Single replacements in a minibinder against an Actinomycetes PH domain-containing protein

The target is a PH domain-containing protein from Actinomycetes, with the sequence MAADDRQPAFEQWLRGLNALTASADAARQWRERRYEFAYRLGEKLVGQTATHPAVVGSAVYGIWLRWGLLYVGQTNEASRRLRDLPVGESHHLANTFPPEIWDRVVVIDWPSLTEAEAALAQLDQATIGLAIEHRLQVRVQPLANASRRTKGGGWRDIDRNKSRSRGARAAEAIGELAHEVDRLWDIAAVREPGSEPLPAAVRSVRPGDLLGHEHAV

The starting minibinder has the sequence SELREIIVVTALAQFDQYLEDDDGEEFTVEDVKEKVLNAAKKGIADYTVEEVDAESDYISALIDALNDLREEGKTSPEDIAEVAKEFLR

This is the structural model for those sequences.
């Protein structure tokens, strides 16, 4: 049953939450371990690899839990942002959903794609990143996606509607890029680790692989 | 149960996003149900509308607890974690 497969992750989540509430000293120690962990995870997410240069600028990324897709984000400062990803001071979600329960993190270096050339000729990089992020969020509906209502009772989609006007023009200009990003996203979201290599612009990291034994027994 | 774990995860994720948006409204029972049912349609779990509706009181109590934290200004990760622990036990 799916519940039995999730027992270790649920217990890890409870331990993470308990560490946040046990004492100020325990919370500090937990954050310090998180900071050390952040450098290791960040190197996998944005560092240079044998097949791809460091991801420095623009990227889109996703964080999965065992229960589903938690978050879709974009950044224009991937080297800084994604190295801070598991640190709660930089990304509030990491306090509530500590990396111990993240199933995977996916990063797509979309500016390196051939399909990005035409889009970058027409739009600035920040606008393209926002359009890709918005399109993904609407399509894949991460758990941390904003509520559909605002405090005024209107649909939160007002930003989407205004972004949709800019996004519609951007989507027309980035149609081939958006399609390729969607394709890469879907591959990274479902591919079992080690079954086939991912395209060079795509990274998928299991943070749990970096939380292994720190000391020999 | 697994359904209640997904409900708590969904509600916490929505609450965390609500706090970051600054001008969001209270999230509703229906918003949480919608997200849970969407996760089921994505093949993560296979819950019916009836099963999710049966948890309406649980979801409502969880949302009330989270909104109470916001109204009291107790929105630290530690405060949110205490609510989650209560509802997951």
């Amino acid at each position: 049953m799916a519940a039995d497969d999730r027992q270790p992750a649920f217990e890890q989540w409870l331990r993470g939450l308990n560490a946040l509430t046990a004492s100020a000293d325990a919370a500090r120690q937990w954050r310090e371990r998180r900071y050390e962990f952040a450098y290791r995870l960040g190197e996998k997410l944005v560092g240079q690899t044998a097949t791809h240069p460091a991801v420095v600028g623009s990227a889109v990324y996703g964080i999965w839990l065992r229960w589903g897709l938690l978050y879709v984000g974009q950044t224009n400062e991937a080297s800084r942002r994604l190295r801070d990803l598991p640190v709660g001071e930089s990304h509030h979600l990491a306090n509530t959903f500590p990396p111990e329960i993240w199933d995977r993190v996916v990063v797509i270096d979309w500016p390196s794609l051939t399909e990005a050339e035409a889009a970058l000729a027409q739009l600035d990089q920040a606008t393209i990143g926002l359009a890709i992020e918005h399109r993904l969020q609407v399509r894949v509906q991460p758990l941390a996606n904003a509520s559909r209502r605002t405090k005024g009772g209107g649909w939160r989609d007002i930003d989407r509607n205004k972004s949709r006007s800019r996004g519609a023009r951007a989507a027309e200009a980035i149609g081939e890029l958006a399609h390729e990003v969607d394709r890469l996203w879907d591959i990274a979201a479902v591919r079992e680790p080690g079954s086939e290599p991912l395209p060079a612009a795509v990274r998928s990291v299991r943070p749990g692989d970096l939380l292994g034994h720190e000391h020999a027994v | 149960s697994e359904l209640r774990e997904i409900i708590v995860v969904t509600a916490l994720a929505q609450f965390d996003q609500y706090l970051e948006d600054d001008d969001g409204e209270e999230f509703t029972v229906e918003d949480v149900k919608e997200k849970v049912l969407n996760a089921a349609k994505k093949g993560i779990a296979d819950y019916t509308v009836e099963e999710v509706d049966a948890e309406s009181d649980y979801i409502s109590a969880l949302i009330d607890a989270l909104n109470d934290l916001r109204e009291e200004g107790k929105t630290s990760p530690e405060d949110i974690a205490e609510v989650a622990k209560e509802f997951l036990r």

All structures and effects on binding are computed rather than measured, and may be mistaken.

The first step is D21M, in the binder's first helix, where Asp21 has no lasting contact with the target. Introducing it leaves the predicted affinity about the same. Met21 lies against the target's Ala146 and Arg148, but this loop contact appears to add little. The starting design remains the incumbent, the best design so far.

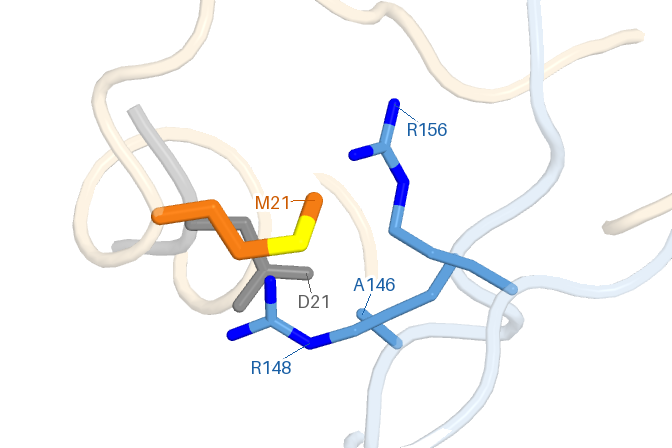
D21M beside the target's Ala146, Arg148 and Arg156, with the old side chain in gray, the new one in orange and target residues in blue. Each close-up shows one of several predicted models, with close polar atoms joined by dashes; only those that persist from model to model count as bonds in the text.

Next comes L88M in the fourth helix, where Leu88 rests on the target's Phe10 and Trp13. Applied to the incumbent, it is predicted to favor binding. Met88 keeps the same partners, while the binder's Gln17 and Lys85 gain packing on the target's Asn145 and Thr21, respectively. Flexible methionine may settle more easily against the rings in this design, though the contacts show no clear cause. The variant becomes the incumbent.

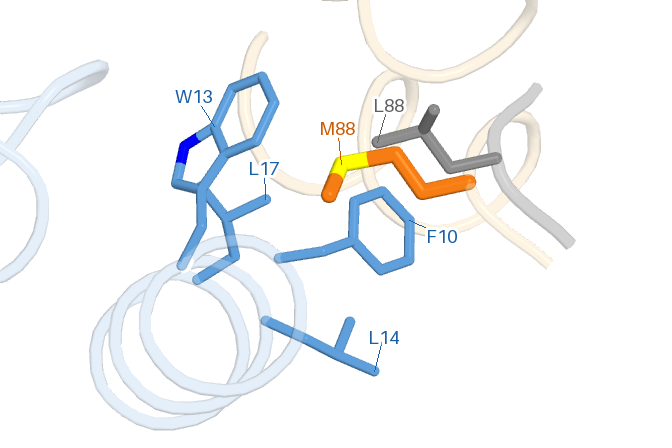
L88M with the target's Phe10, Trp13, Leu14 and Leu17.

E5Q alters a first-helix glutamate that packs on the target's Phe10 and hydrogen-bonds to its Trp67. Carrying it, the binder is impaired in modelled binding relative to the incumbent. Gln5 still meets Phe10 but bonds to the target's Gln7 instead, and some fourth-helix packing is lost. The carboxylate may be the better partner for tryptophan, so Glu5 stays.

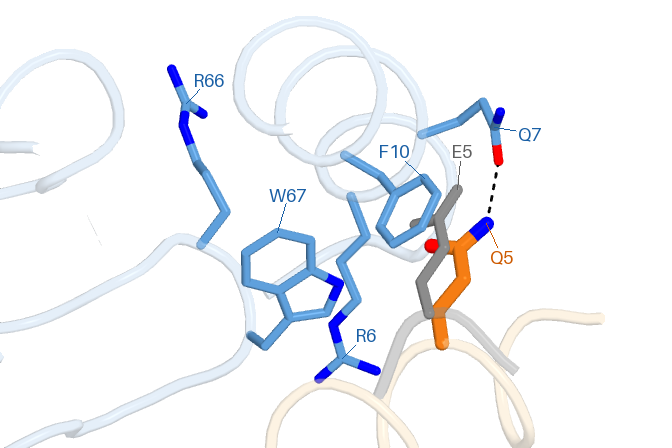
E5Q with the target's Arg6, Gln7, Phe10 and Trp67.

Q14K replaces a glutamine in the same helix that hydrogen-bonds to the backbone of the target's Leu143. Predicted binding after this replacement is greatly reduced. Lys14 only grazes the target's Leu143 and Ser147. A neutral amide can both donate and accept hydrogen bonds, and the longer, charged lysine probably cannot reproduce its fit to the backbone. Gln14 is retained.

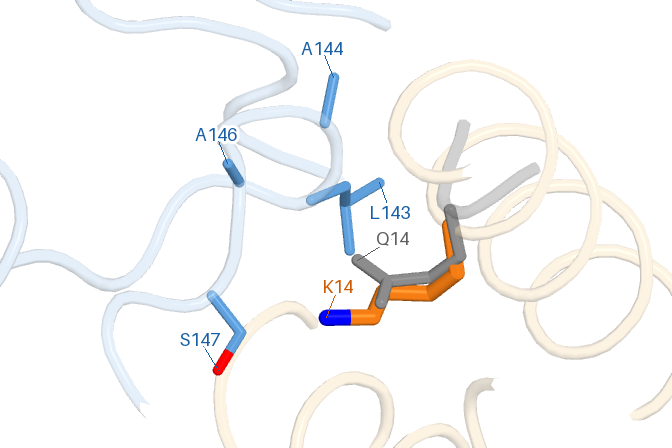
Q14K with the target's Leu143, Ala144, Ala146 and Ser147.

In D16F, the outgoing first-helix aspartate hydrogen-bonds to the target's His92 and packs on both His92 and Leu93. Judged against the incumbent, the variant's computed hold is looser. Phe16 preserves the packing but cannot make the bond, and contacts elsewhere lapse, including that of the binder's Glu5 with the target's Trp67. Added nonpolar surface seems a poor exchange for the polar interaction, and Asp16 remains.

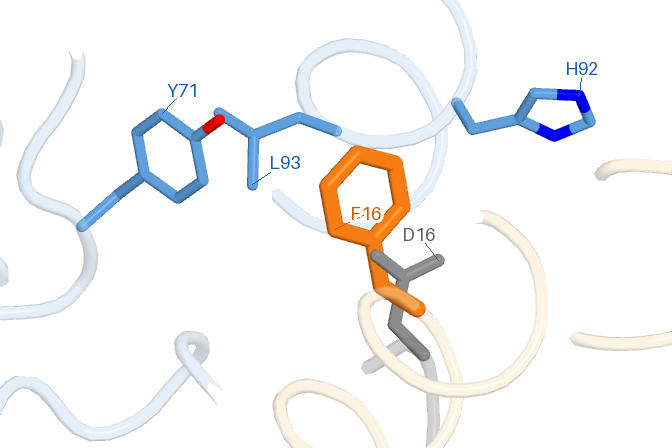
D16F with the target's Tyr71, His92 and Leu93.

A13L concerns a first-helix alanine lying against the target's Phe97, Leu143 and Ala144. Introducing it sharply decreases the predicted affinity. The variant has no reliable bound arrangement, so its contacts cannot be read. Most likely the helix approaches too closely here to admit a leucine. The incumbent stands.

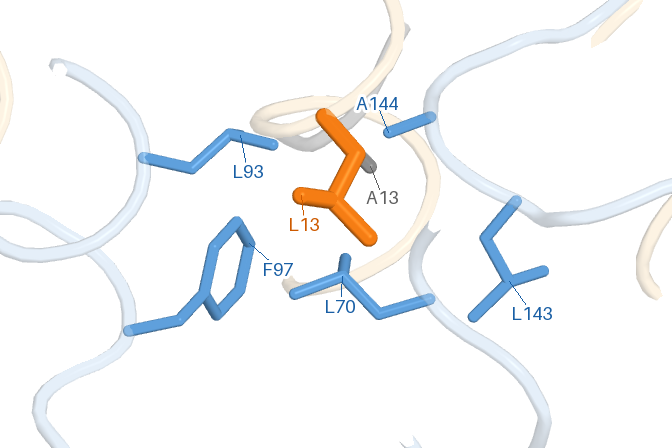
A13L laid onto the earlier design's pose, with the target's Leu70, Leu93, Phe97, Leu143 and Ala144.

E20K reverses the charge of a first-helix residue that only brushes the target's His92. Applied to the incumbent, it disfavors modelled binding. Lys20 finds no stable partner, and the binder's Ala81 and Lys85 lose packing on the target's Leu20 and Thr21. So faint an original contact explains little, although a positive charge may be unwelcome near the histidine and the target's many arginines. The replacement is dropped.

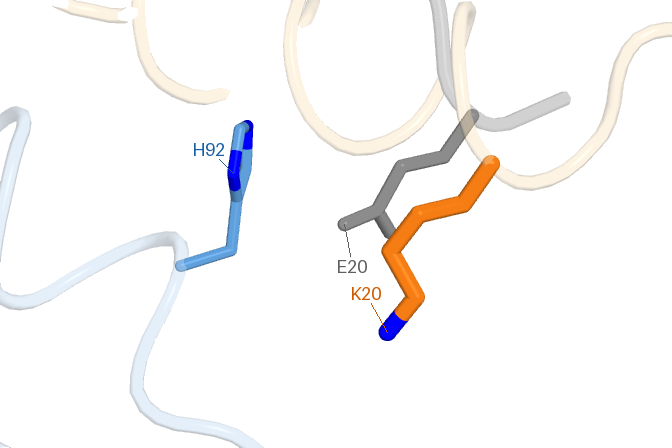
E20K with the target's His92.

The following step, L12E, changes a first-helix leucine that packs on the target's Trp13, Thr96 and Phe97. With it, the binder is severely impaired in predicted binding, and no dependable pose emerges. Burying a carboxylate against aromatic rings would strip away its water without supplying a countercharge, a plausible source of the loss. The incumbent is unchanged.

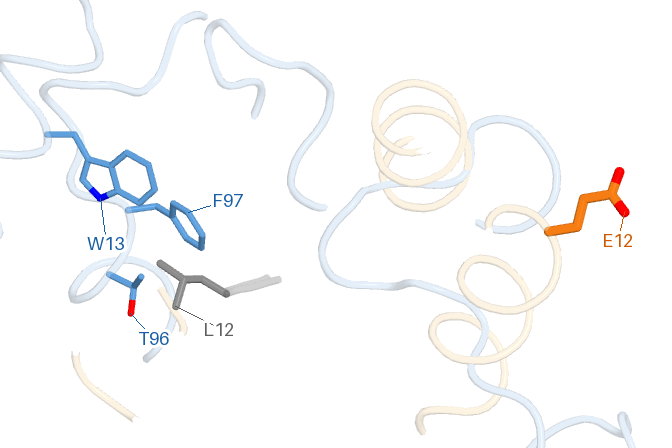
L12E laid onto the earlier design's pose, with the target's Trp13, Thr96 and Phe97.

K85F lies in the fourth helix, where Lys85 packs along the target's Leu17, Asn18 and Thr21 and hydrogen-bonds to the latter two. Computed binding after the replacement is much reduced. The binder shifts, Phe85 meets the target's Leu14 instead, and the binder's Glu5, Val9 and Leu12 each lose some packing. Lysine's slender chain and polar tip presumably suit this mixed surface better than a rigid ring. Lys85 is kept.

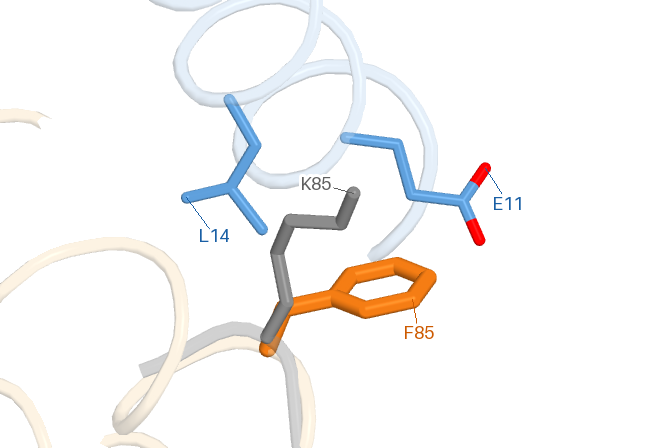
K85F with the target's Glu11 and Leu14, the old binder laid onto the new pose.

A39R moves to the second helix, where Ala39 scarcely reaches the target's Trp67. Against the incumbent, the variant's predicted hold is firmer. Arg39 hydrogen-bonds to the backbone of the target's Gln141 and packs on its Leu143. The binder's Asp16 also gains a bond to the target's Thr96, although the binder's Ala13 and Gln17 give up some loop contacts. Arginine's reach probably lets it span a gap that alanine leaves open. This variant, which also carries L88M, is the new incumbent.

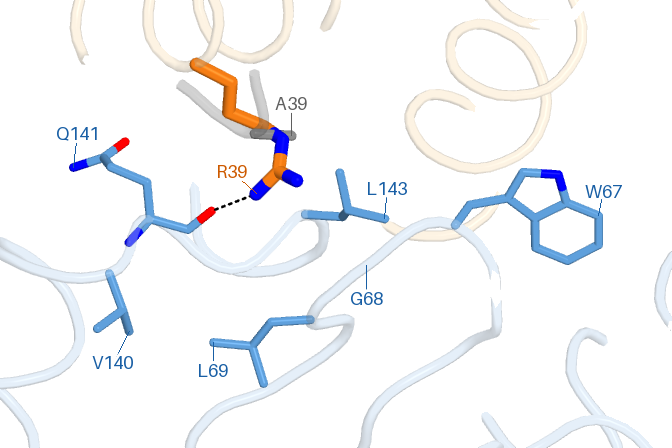
A39R with the target's Trp67, Val140, Gln141 and Leu143, the old binder laid onto the new pose.

L12V returns to the binder's Leu12, now resting on the target's Trp13 and Phe97. Introducing it increases the predicted affinity. Val12 keeps both partners, the binder's Glu2 gains a salt bridge with the target's Arg6, and its Gln17 regains the target's Ala144. Read alongside L12E, this suggests that the site needs a nonpolar side chain and that a compact one seats the helix better. Val12 joins the incumbent.

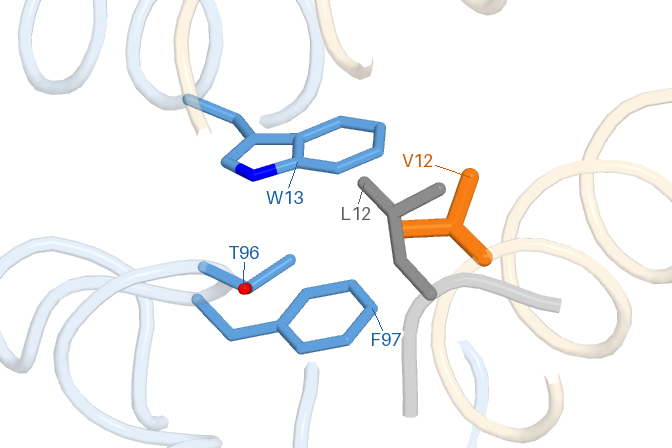
L12V with the target's Trp13, Thr96 and Phe97.

D16A shortens the binder's Asp16, which now hydrogen-bonds to the target's His92 and Thr96 and packs on His92 and Leu93. Applied to the incumbent, it is computed to disfavor binding. Ala16 retains the packing without the bonds, and a new bond from the binder's Glu20 to the His92 backbone does not make up the difference. Since large and small nonpolar residues both fare worse, the carboxylate is probably what matters, and it is kept.

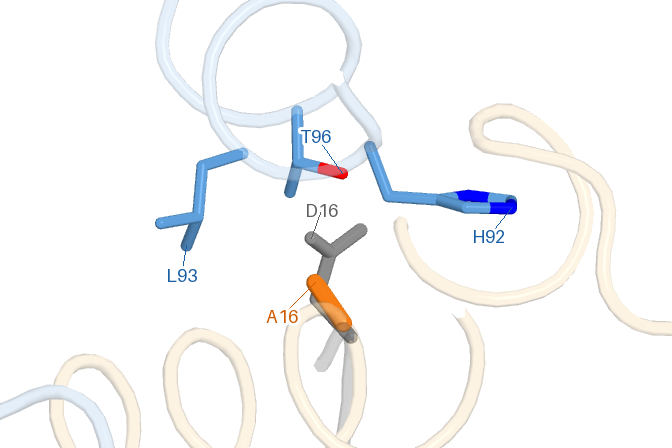
D16A with the target's His92, Leu93 and Thr96.

E20D trims the binder's Glu20, which at this stage packs on the target's His92. Carrying it, the binder is essentially unchanged in predicted binding. Asp20 keeps that contact and adds a hydrogen bond to the histidine. Together with E20K, this suggests that charge counts for more than length here. The incumbent keeps Glu20.

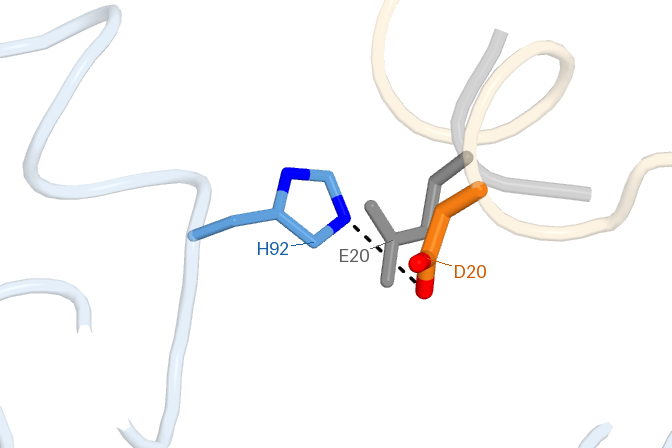
E20D with the target's His92.

I44Q changes a binder loop residue that packs on the target's Val140 and Gln141. Modelled binding after this replacement is reduced. Gln44 makes no persistent contact, and the binder's Arg39 and Lys42 lose their grip on the adjoining target loop, despite some new packing elsewhere. Isoleucine may serve as a hydrophobic anchor that keeps those side chains in reach, and it is retained.

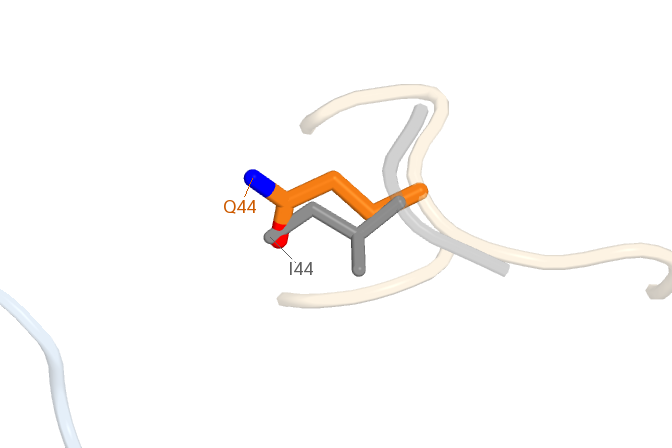
I44Q, the old binder laid onto the new pose, with no target residue near enough to be drawn.

M88L restores the original residue in place of the binder's Met88, which now packs on the target's Phe10. Judged against the incumbent, the variant's predicted hold is neither firmer nor looser. Leu88 meets the target's Phe10 and Trp13. Methionine's earlier advantage may therefore depend on the rest of the design, and the contacts do not settle why. Met88 stays.

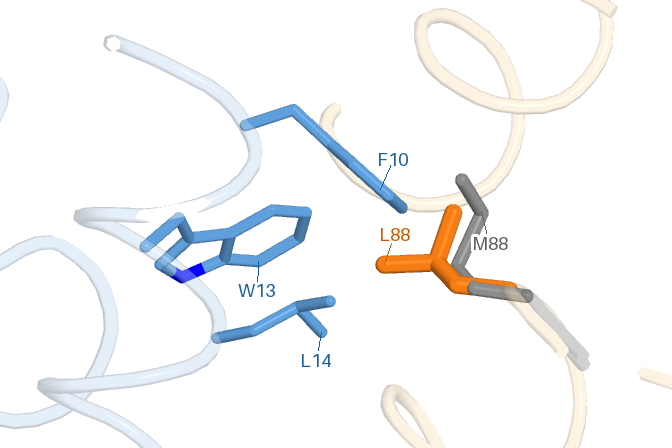
M88L with the target's Phe10, Trp13 and Leu14, the old binder laid onto the new pose.

The best design overall carries L12V, A39R and L88M. It is predicted to bind far better than the starting design, with a confidently modelled interface, and its sequence is SELREIIVVTAVAQFDQYLEDDDGEEFTVEDVKEKVLNRAKKGIADYTVEEVDAESDYISALIDALNDLREEGKTSPEDIAEVAKEFMR

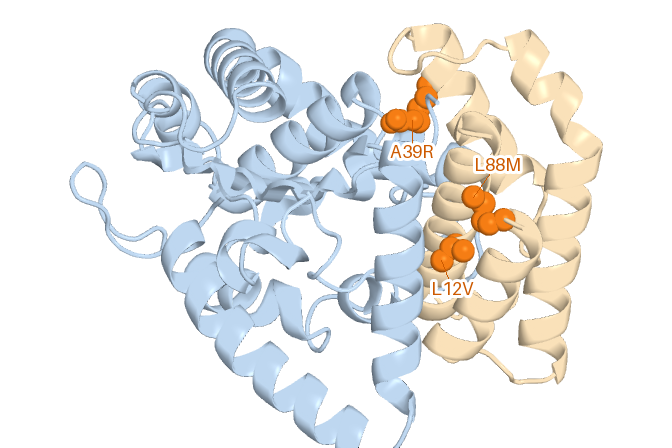
The final complex, with the target in pale blue, the binder in pale orange and the side chains changed by L12V, A39R and L88M as orange spheres.

The predictions favor a binder whose first helix presents compact nonpolar residues, Val12 and Ala13, to the target surface formed by Trp13, Phe97 and Ala144. Around these, they favor polar side chains with specific partners on the target: Glu5 for Trp67, Gln14 for the Leu143 backbone, and Asp16 for His92 and Thr96. Either acid serves at binder position 20. The target's stretch from Val140 to Leu143 is best met by the long, hydrogen-bonding Arg39 and the hydrophobic Ile44, while the binder's fourth helix is suited by lysine at 85 and methionine or leucine at 88. The predictions disfavor a buried charge at 12, bulk at 13, a neutral amide at 5 or 44, lysine at 14 or 20, nonpolar residues at 16 and an aromatic ring at 85.